# Binding a mixed polar and hydrophobic site on a UspA domain

A binder that covers a hydrophobic patch must also satisfy the polar groups around it, which lose their hydrogen bonds to water as the surfaces meet. This site on a UspA domain-containing protein from Euryarchaeota poses that problem: phenylalanine, leucine and methionine side chains lie among carboxylates, serines and exposed loop backbone.

Target sequence: MRLFNNILVAIDGSDAGERAFLRAVEEARVWDARLHIICVVETGLFSSLPADNTVELMYGVLGREGQESLDKAKLAAAAKGVSSSTHMKQGHAGSEIVALAEQERADLIVVGSHGKSKTDRILIGSVSTFVITHSRVTTMVVRS

Starting minibinder, 75 residues: SKYKEKMELYLYIYMNKKLKKYNDDPEVQAAIDKNIDDAKERLKELSGGDEEEDAELAEMMKEMEGVQRAMAALQ

The predicted pose of the binder on its target:
């Protein structure tokens, strides 16, 4: 009996996201599971600043960098014998992760965490906390 | 709040500097330089009220993980 069949992992270019990805690949390999890899471009940035047209260019750059990360992740998973599908989304990261997990019938969500720091009070666990509180899917939070 | 606006300004400067790598058009380059200068001036206006907060924000923006955290917080 396979414990997991459809694994979803979120990547964001951070060290924590990389650790989460590597763990998800190993879980997919152990369980012979399909792996879904999501990258979310956060929208709504710069809401406190005057509007200008360079913000759209910024989203374009972030999208290209995110796609490059997804392409590299897919190749890295394939090198370990894990088949995967990649997903680029725009919006709120936690919401998009939960939505994709439901759409693809994921039975495990893998997300990164970050260690304690004086500067992390607002940012600590925002995506992982959102996923845990808004999804009934088993969620693995990968620590440093 | 001042904290959120400062974070947005640091991220905005970072992203404008990154945009310079992707566009050779002189008009776009000039607009980017103006955006950076304006954002730095606004940061000076907001700075000095809380030196510890300013140091924490500057430290956070030195690394990719800090940039990702700032983007998530701007939700």
């Amino acid at each position: 009996m396979r414990l997991f069949n459809n694994i979803l992992v979120a990547i964001d270019g951070s060290d924590a996201g990389e650790r989460a990805f590597l763990r998800a690949v190993e879980e997919a390999r152990v369980w012979d599971a399909r792996l879904h890899i999501i990258c979310v471009v956060e929208t709504g940035l710069f809401s406190s600043l005057p509007a200008d047209n360079t913000v759209e260019l910024m989203y374009g750059v972030l999208g290209r960098e995110g796609q490059e990360s997804l392409d590299k992740a897919k190749l890295a998973a394939a090198a370990k014998g894990v088949s995967s599908s990649t997903h680029m989304k725009q919006g709120h990261a936690g919401s998009e992760i939960v939505a994709l997990a439901e759409q693809e019938r994921a039975d495990l969500i893998v997300v990164g965490s970050h260690g304690k720091s004086k500067t992390d009070r607002i940012l600590i666990g925002s995506v992982s906390t959102f996923v845990i509180t808004h999804s009934r899917v088993t969620t693995m939070v990968v620590r440093s | 709040s001042k904290y959120k606006e400062k974070m947005e300004l640091y991220l905005y400067i970072y992203m404008n500097k990154k945009l310079k790598k992707y566009n050779d058009d002189p008009e776009v380059q000039a607009a980017i330089d103006k955006n950076i200068d304006d954002a730095k001036e606004r940061l000076k206006e907001l700075s000095g009220g809380d030196e510890e907060e300013d140091a924490e924000l500057a430290e956070m923006m030195k690394e990719m993980e800090g940039v990702q955290r700032a983007m998530a917080a701007l939700q």

All structures and binding outcomes here are computed predictions, untested by experiment.

At the start, binder helix 1 lies along the target loop carrying Phe46 and Leu49 and the target helix carrying Met58. Binder helix 4 reaches the loop around target Asp12. Each mutant is made from the parent, meaning the best design so far, and compared with it. Mutations always refer to binder residues.

## Glu8Asp + Leu9Val

By the model, Glu8Asp + Leu9Val is less likely to bind than the parent. In helix 1, Glu8 hydrogen-bonds to the side chains and backbone of target Ser47 and Ser48, while Leu9 rests against target Leu49. Both replacements are shorter and may fail to reach, although the mutant cannot be placed reliably enough to tell.

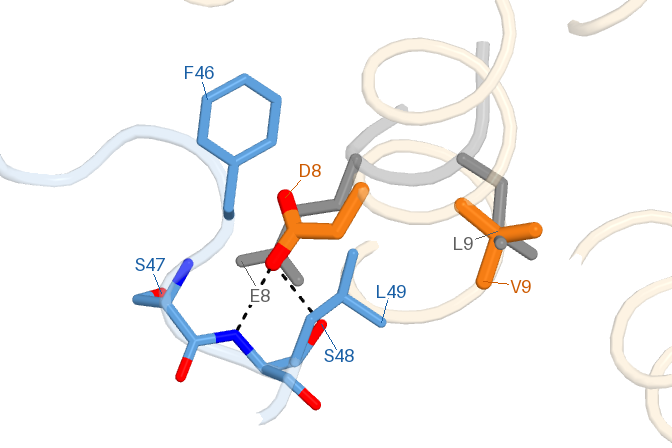
Glu8Asp + Leu9Val, with old side chains gray, new ones orange, and target Phe46, Ser47, Ser48 and Leu49 blue. Only one of the repeated predictions is pictured each time, with dashes for its possible hydrogen bonds; the text follows the consensus of the predictions, so the two can differ.

## Lys18Arg + Tyr22Glu

Lys18Arg + Tyr22Glu leaves the predicted chance of binding about the same. On helix 1, Arg18 preserves the salt bridge to target Glu65, but Glu22 puts a like charge where tyrosine offered that residue a hydrogen bond. Both positions lose target Val61, and the binder moves. The contacts do not explain why this costs so little.

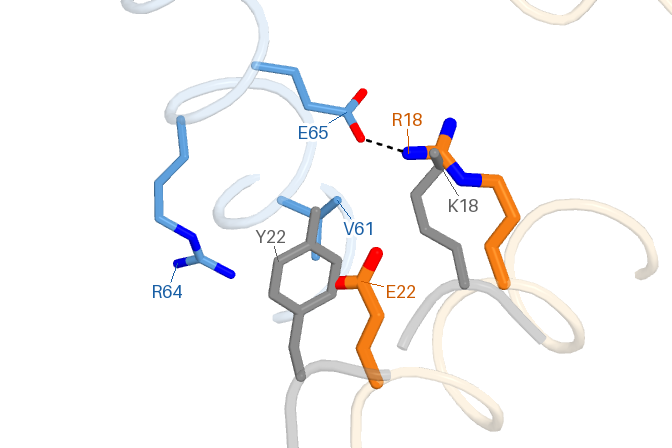
Lys18Arg + Tyr22Glu beside target Val61, Arg64 and Glu65.

## Lys18Ser + Leu74Ile

The model finds Lys18Ser + Leu74Ile less likely to bind. Serine cannot replace lysine's salt bridge to target Glu65, and isoleucine reshapes a helix 4 contact with target Leu45. Either could matter, as the mutant's placement is uncertain.

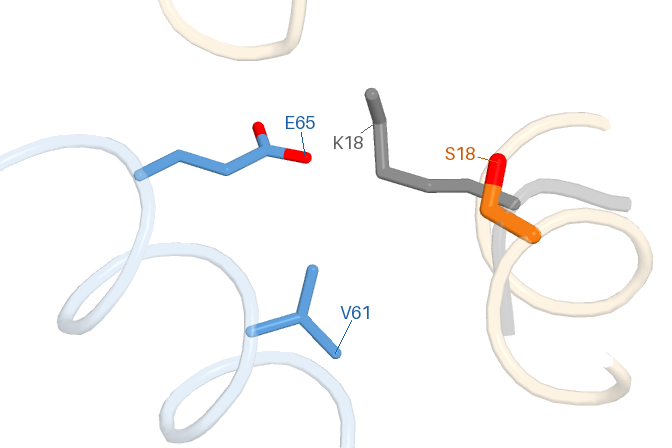
Lys18Ser with target Val61 and Glu65.

## Leu11Val + Leu19Met

With Leu11Val + Leu19Met, predicted binding becomes far less likely, and no dependable complex emerges. In the parent's helix 1, Leu11 meets target Phe46, and Leu19 meets target Leu57 and Met58. Both replacements remain hydrophobic, which suggests that shape matters too.

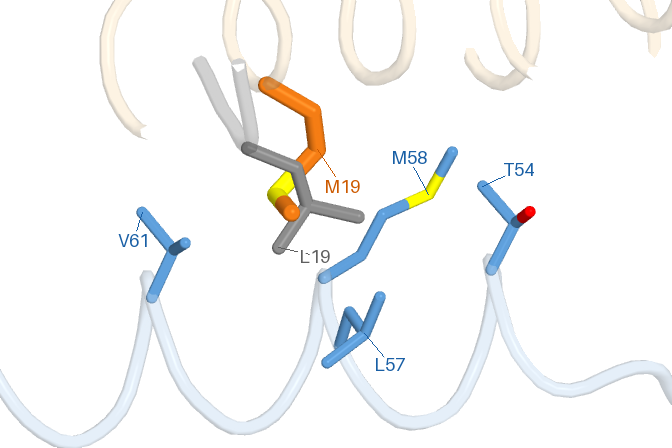
Leu19Met among target Thr54, Leu57, Met58 and Val61.

## Leu9Phe + Asn16Asp

Leu9Phe + Asn16Asp is much less likely to bind in the model. A ring at position 9 may crowd target Leu49, while Asp16 brings a charge to where asparagine grazes target Thr54 and Met58. Both ideas rest on the parent's structure, because the mutant's is unreliable.

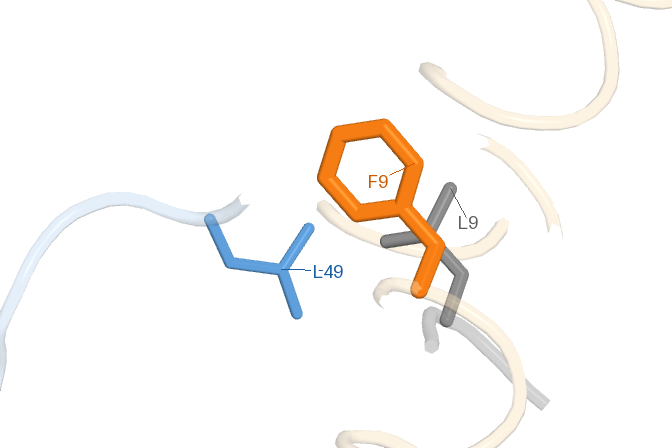
Leu9Phe laid onto the parent's pose, beside target Leu49.

## Glu56Thr

Glu56Thr is predicted to be about as likely to bind as the parent. Glu56, in helix 3, only brushes target Lys118, and threonine finds no lasting partner, so there seems little to lose in this parent.

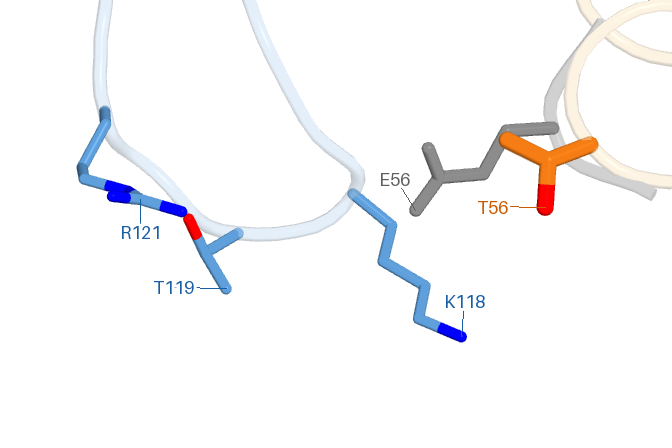
Glu56Thr near target Lys118, Thr119 and Arg121.

## Met71Arg

Met71Arg makes little difference to the modelled likelihood of binding. Methionine in helix 4 lies against target Glu42, Leu45 and Leu62, whereas arginine hydrogen-bonds to the backbone of target Gly13. The binder resettles, and new contacts, including Leu11 with target Leu45, may offset the losses.

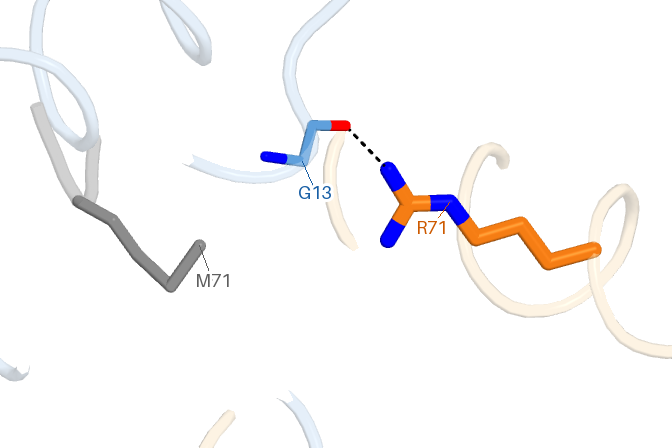
Met71Arg near target Gly13, with the parent laid onto the new pose.

## Leu11Val

Alone, Leu11Val leaves the computed chance of binding essentially unchanged. Valine still reaches target Phe46. The earlier loss with Leu11Val + Leu19Met therefore probably comes from Leu19Met or from the combination.

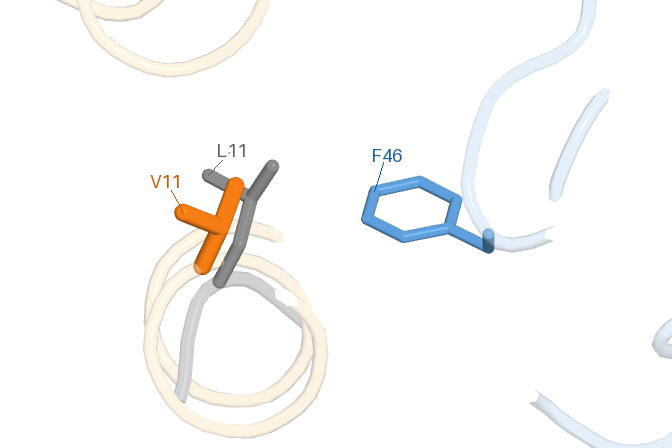
Leu11Val beside target Phe46.

## Glu5Arg + Asn35Ile

The model rates Glu5Arg + Asn35Ile far less likely to bind and cannot settle on its position. In the parent, Glu5 touches target Ser48, and Asn35 in helix 2 hydrogen-bonds to target Thr54. Isoleucine's side chain cannot make that bond, a plausible cost that is inseparable here from the charge reversal.

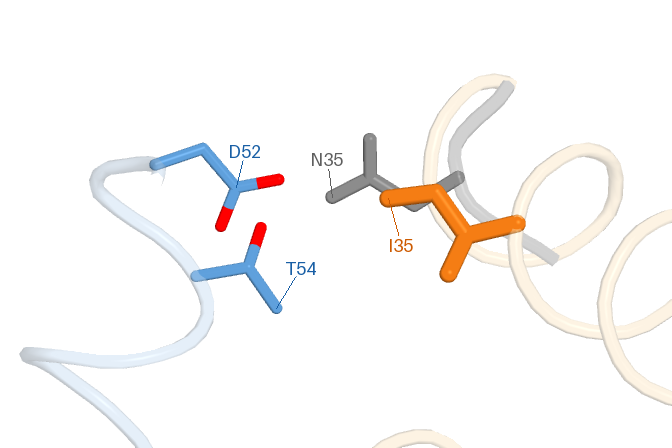
Asn35Ile with target Asp52 and Thr54.

## Met64Lys

Met64Lys is far more likely to bind, by the model, and becomes the parent. Methionine in helix 4 only skims target Gly13, while lysine sits against it. An amine on a flexible chain may suit exposed loop backbone better than a nonpolar tip does.

The interface also spreads. Binder Asp50 forms a salt bridge with target Arg121, Glu52 meets target Thr119, and Glu56 hydrogen-bonds to the backbone of target Lys118. A single mutation can thus alter contacts well beyond its own.

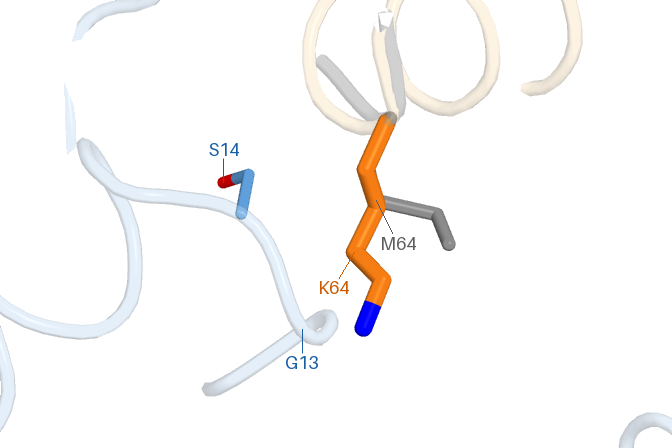
Met64Lys beside target Gly13 and Ser14.

## Met15Arg

Met15Arg makes binding far less likely in the prediction, leaving no trustworthy arrangement. Met15, in helix 1, nestles against target Met58 and Leu62. Arginine would probably have to shed water there without an opposite charge to compensate.

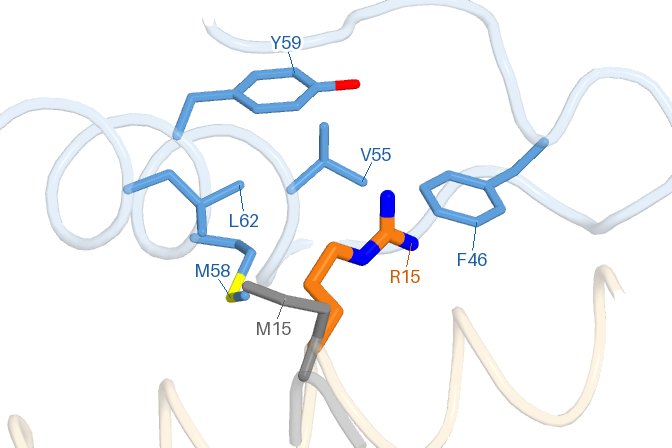
Met15Arg among target Phe46, Val55, Met58, Tyr59 and Leu62.

## Glu8Phe + Leu19Met

For Glu8Phe + Leu19Met, the modelled chance of binding falls sharply, and the complex is poorly defined. Phenylalanine cannot reproduce Glu8's hydrogen bonds to target Ser47 and Ser48. Leu19Met, facing target Thr54 and Leu57, is already suspect, so the blame cannot be assigned to position 8 alone.

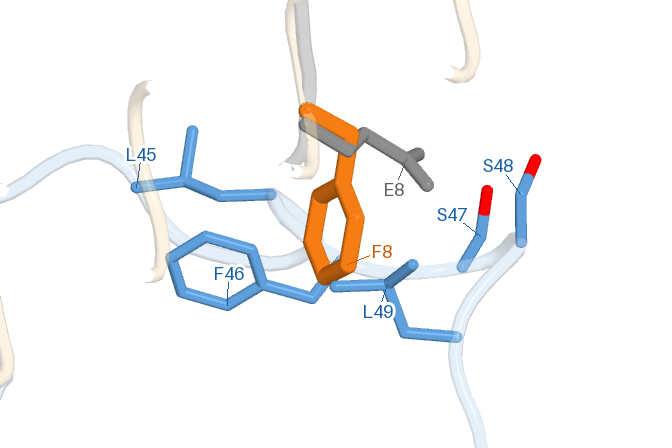
Glu8Phe laid onto the parent's pose, along target Leu45 to Leu49.

## Lys64Leu + Ala73Gly

Lys64Leu + Ala73Gly is predicted to be far less likely to bind. Position 64 leaves target Gly13 for Thr119, and position 73 loses its contact with target Ile124. The binder moves, breaking Asp50's salt bridge to target Arg121. Removing the amine may be responsible, though glycine could also loosen helix 4.

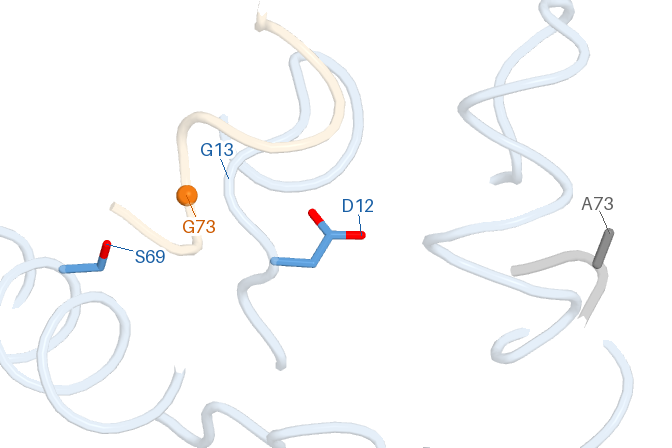
Ala73Gly near target Asp12, Gly13 and Ser69, with the parent laid onto the new pose.

## Tyr12Gln + Lys64Arg

According to the model, Tyr12Gln + Lys64Arg is much less likely to bind, and its geometry is unresolved. Tyr12 in helix 1 does two jobs, covering target Phe46, Leu49 and Met58 while hydrogen-bonding to target Asp52. Glutamine lacks that broad ring. Arg64 retains its charge, but may fit less well beside target Gly13.

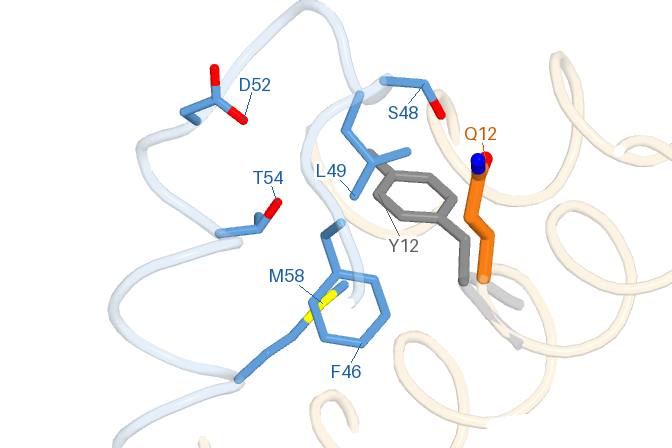
Tyr12Gln with target Phe46, Leu49, Asp52 and Met58.

## Glu5Lys + Gln68His

Glu5Lys + Gln68His is more likely to bind in the model, and both mutations are carried forward. His68 in helix 4 keeps the hydrogen bond to the backbone of target Asp12 and now lies against target Gly13 as well as Ser14. Lys5 makes lighter contact with target Ser48 than glutamate does.

Elsewhere, side-chain hydrogen bonds to target Ser47 disappear, while binder Met7, Met15 and Asn16 gain contacts with target Ile122, Phe46 and Met58, respectively. This added packing may explain the gain, which belongs to the pair.

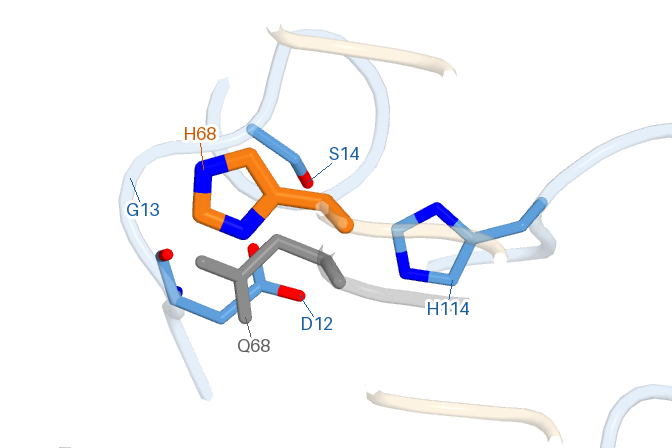
Gln68His beside target Asp12, Gly13, Ser14 and His114.

## Glu8Asn + Leu19Phe

Binding is computed to be far less likely for Glu8Asn + Leu19Phe, which has no convincing placement. Asparagine may be too short to reach target Ser47 and Ser48, and phenylalanine too bulky beside target Thr54 and Leu57.

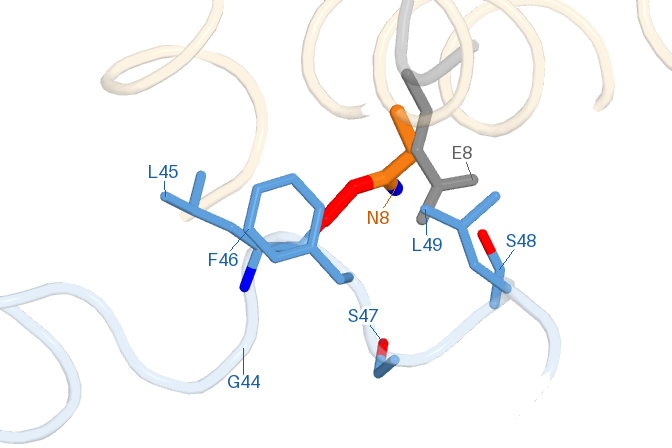
Glu8Asn along the target loop from Gly44 to Leu49.

## Glu59Ala + Arg69Glu

Glu59Ala + Arg69Glu is about as likely to bind as the parent, by the model, and is not kept. Position 59 in helix 3 has no persistent target partner in either form. Glu69 in helix 4 stays against target His114 and adds hydrogen bonds to it and to target Ser126. Losses elsewhere, including Glu53's salt bridge to target Arg121, may cancel the benefit.

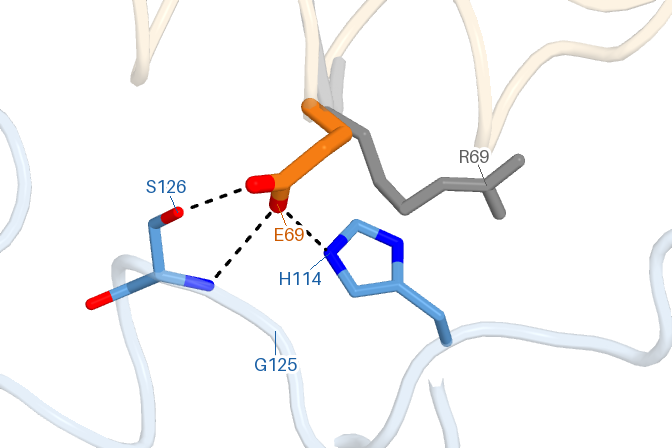
Arg69Glu near target His114, Gly125 and Ser126, with the parent laid onto the new pose.

## Tyr12Trp + Gln75Arg

The prediction makes Tyr12Trp + Gln75Arg less likely to bind. Tryptophan keeps the hydrophobic contacts and adds target Val55, but gives up the hydrogen bond to target Asp52. At the binder's C terminus, Arg75 turns a hydrogen bond with target Glu42 into a salt bridge. The tyrosine hydroxyl may be worth more than these additions, though neither mutation is tested alone.

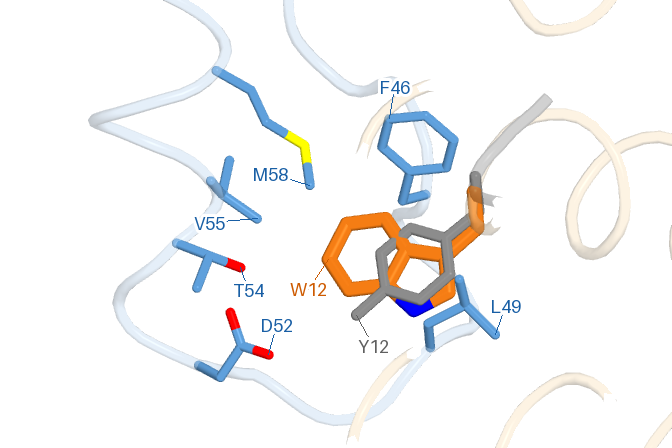
Tyr12Trp among target Phe46, Leu49, Asp52, Val55 and Met58.

## Ile32Ser + Arg69Glu

The model judges Ile32Ser + Arg69Glu more likely to bind, and the pair is kept. Glu69 exchanges arginine's contact with target His114 for a hydrogen bond to target Ser126. Position 32 in helix 2 only grazes target Thr54 before and after, yet helix 1 gains packing against target Met58 and Glu65.

Because Arg69Glu gives no net gain alongside Glu59Ala, Ser32 may contribute by altering how the helices sit. Its own contacts do not explain the result.

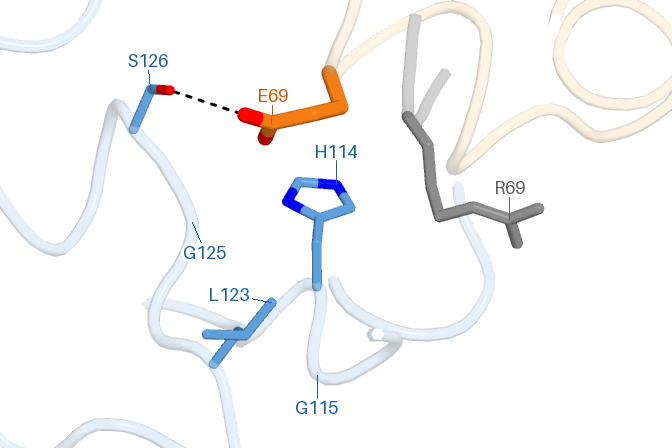
Arg69Glu with target His114, Gly125 and Ser126.

## Glu5Lys + Ile32Ser + Met64Lys + Gln68His + Arg69Glu

The best design overall carries these five mutations and is predicted to be far more likely to bind than the start, with a confidently modelled interface.

Final sequence: SKYKKKMELYLYIYMNKKLKKYNDDPEVQAASDKNIDDAKERLKELSGGDEEEDAELAEMMKEKEGVHEAMAALQ

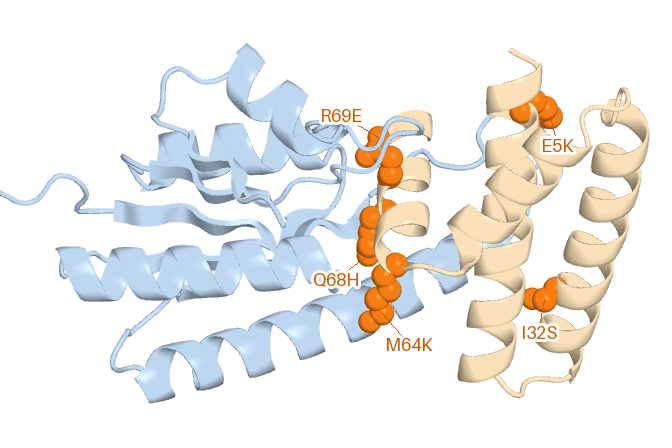
The final complex, with the target pale blue, the binder pale orange and the side chains that differ from the start as orange spheres.

## What this target wants from a binder

On helix 1, the predictions favor a hydrophobic face with polar anchors. Met15 and Leu19 cover the target helix around Met58, and either leucine or valine at position 11 meets target Phe46. Tyr12 combines a ring for packing with a hydroxyl for target Asp52, while Glu8 reaches target Ser47 and Ser48. At the edges, a positive residue at 18 pairs with target Glu65, and Asn35 on helix 2 bonds to target Thr54.

On helix 4, they favor polar side chains that engage the target's backbone and hydroxyl groups. Lys64, the only mutation to give a gain by itself, ends up hydrogen-bonded to the backbone of target Gly13. His68 bonds to the backbone of target Asp12, and Glu69 to target Ser126.

The clearest thing to avoid is arginine at hydrophobic position 15. The predictions also discourage replacing Glu8, Leu9, Tyr12, Leu19, Asn35 or Lys64, in several cases even with similar residues, although those warnings come from paired mutations and are less certain for any one position.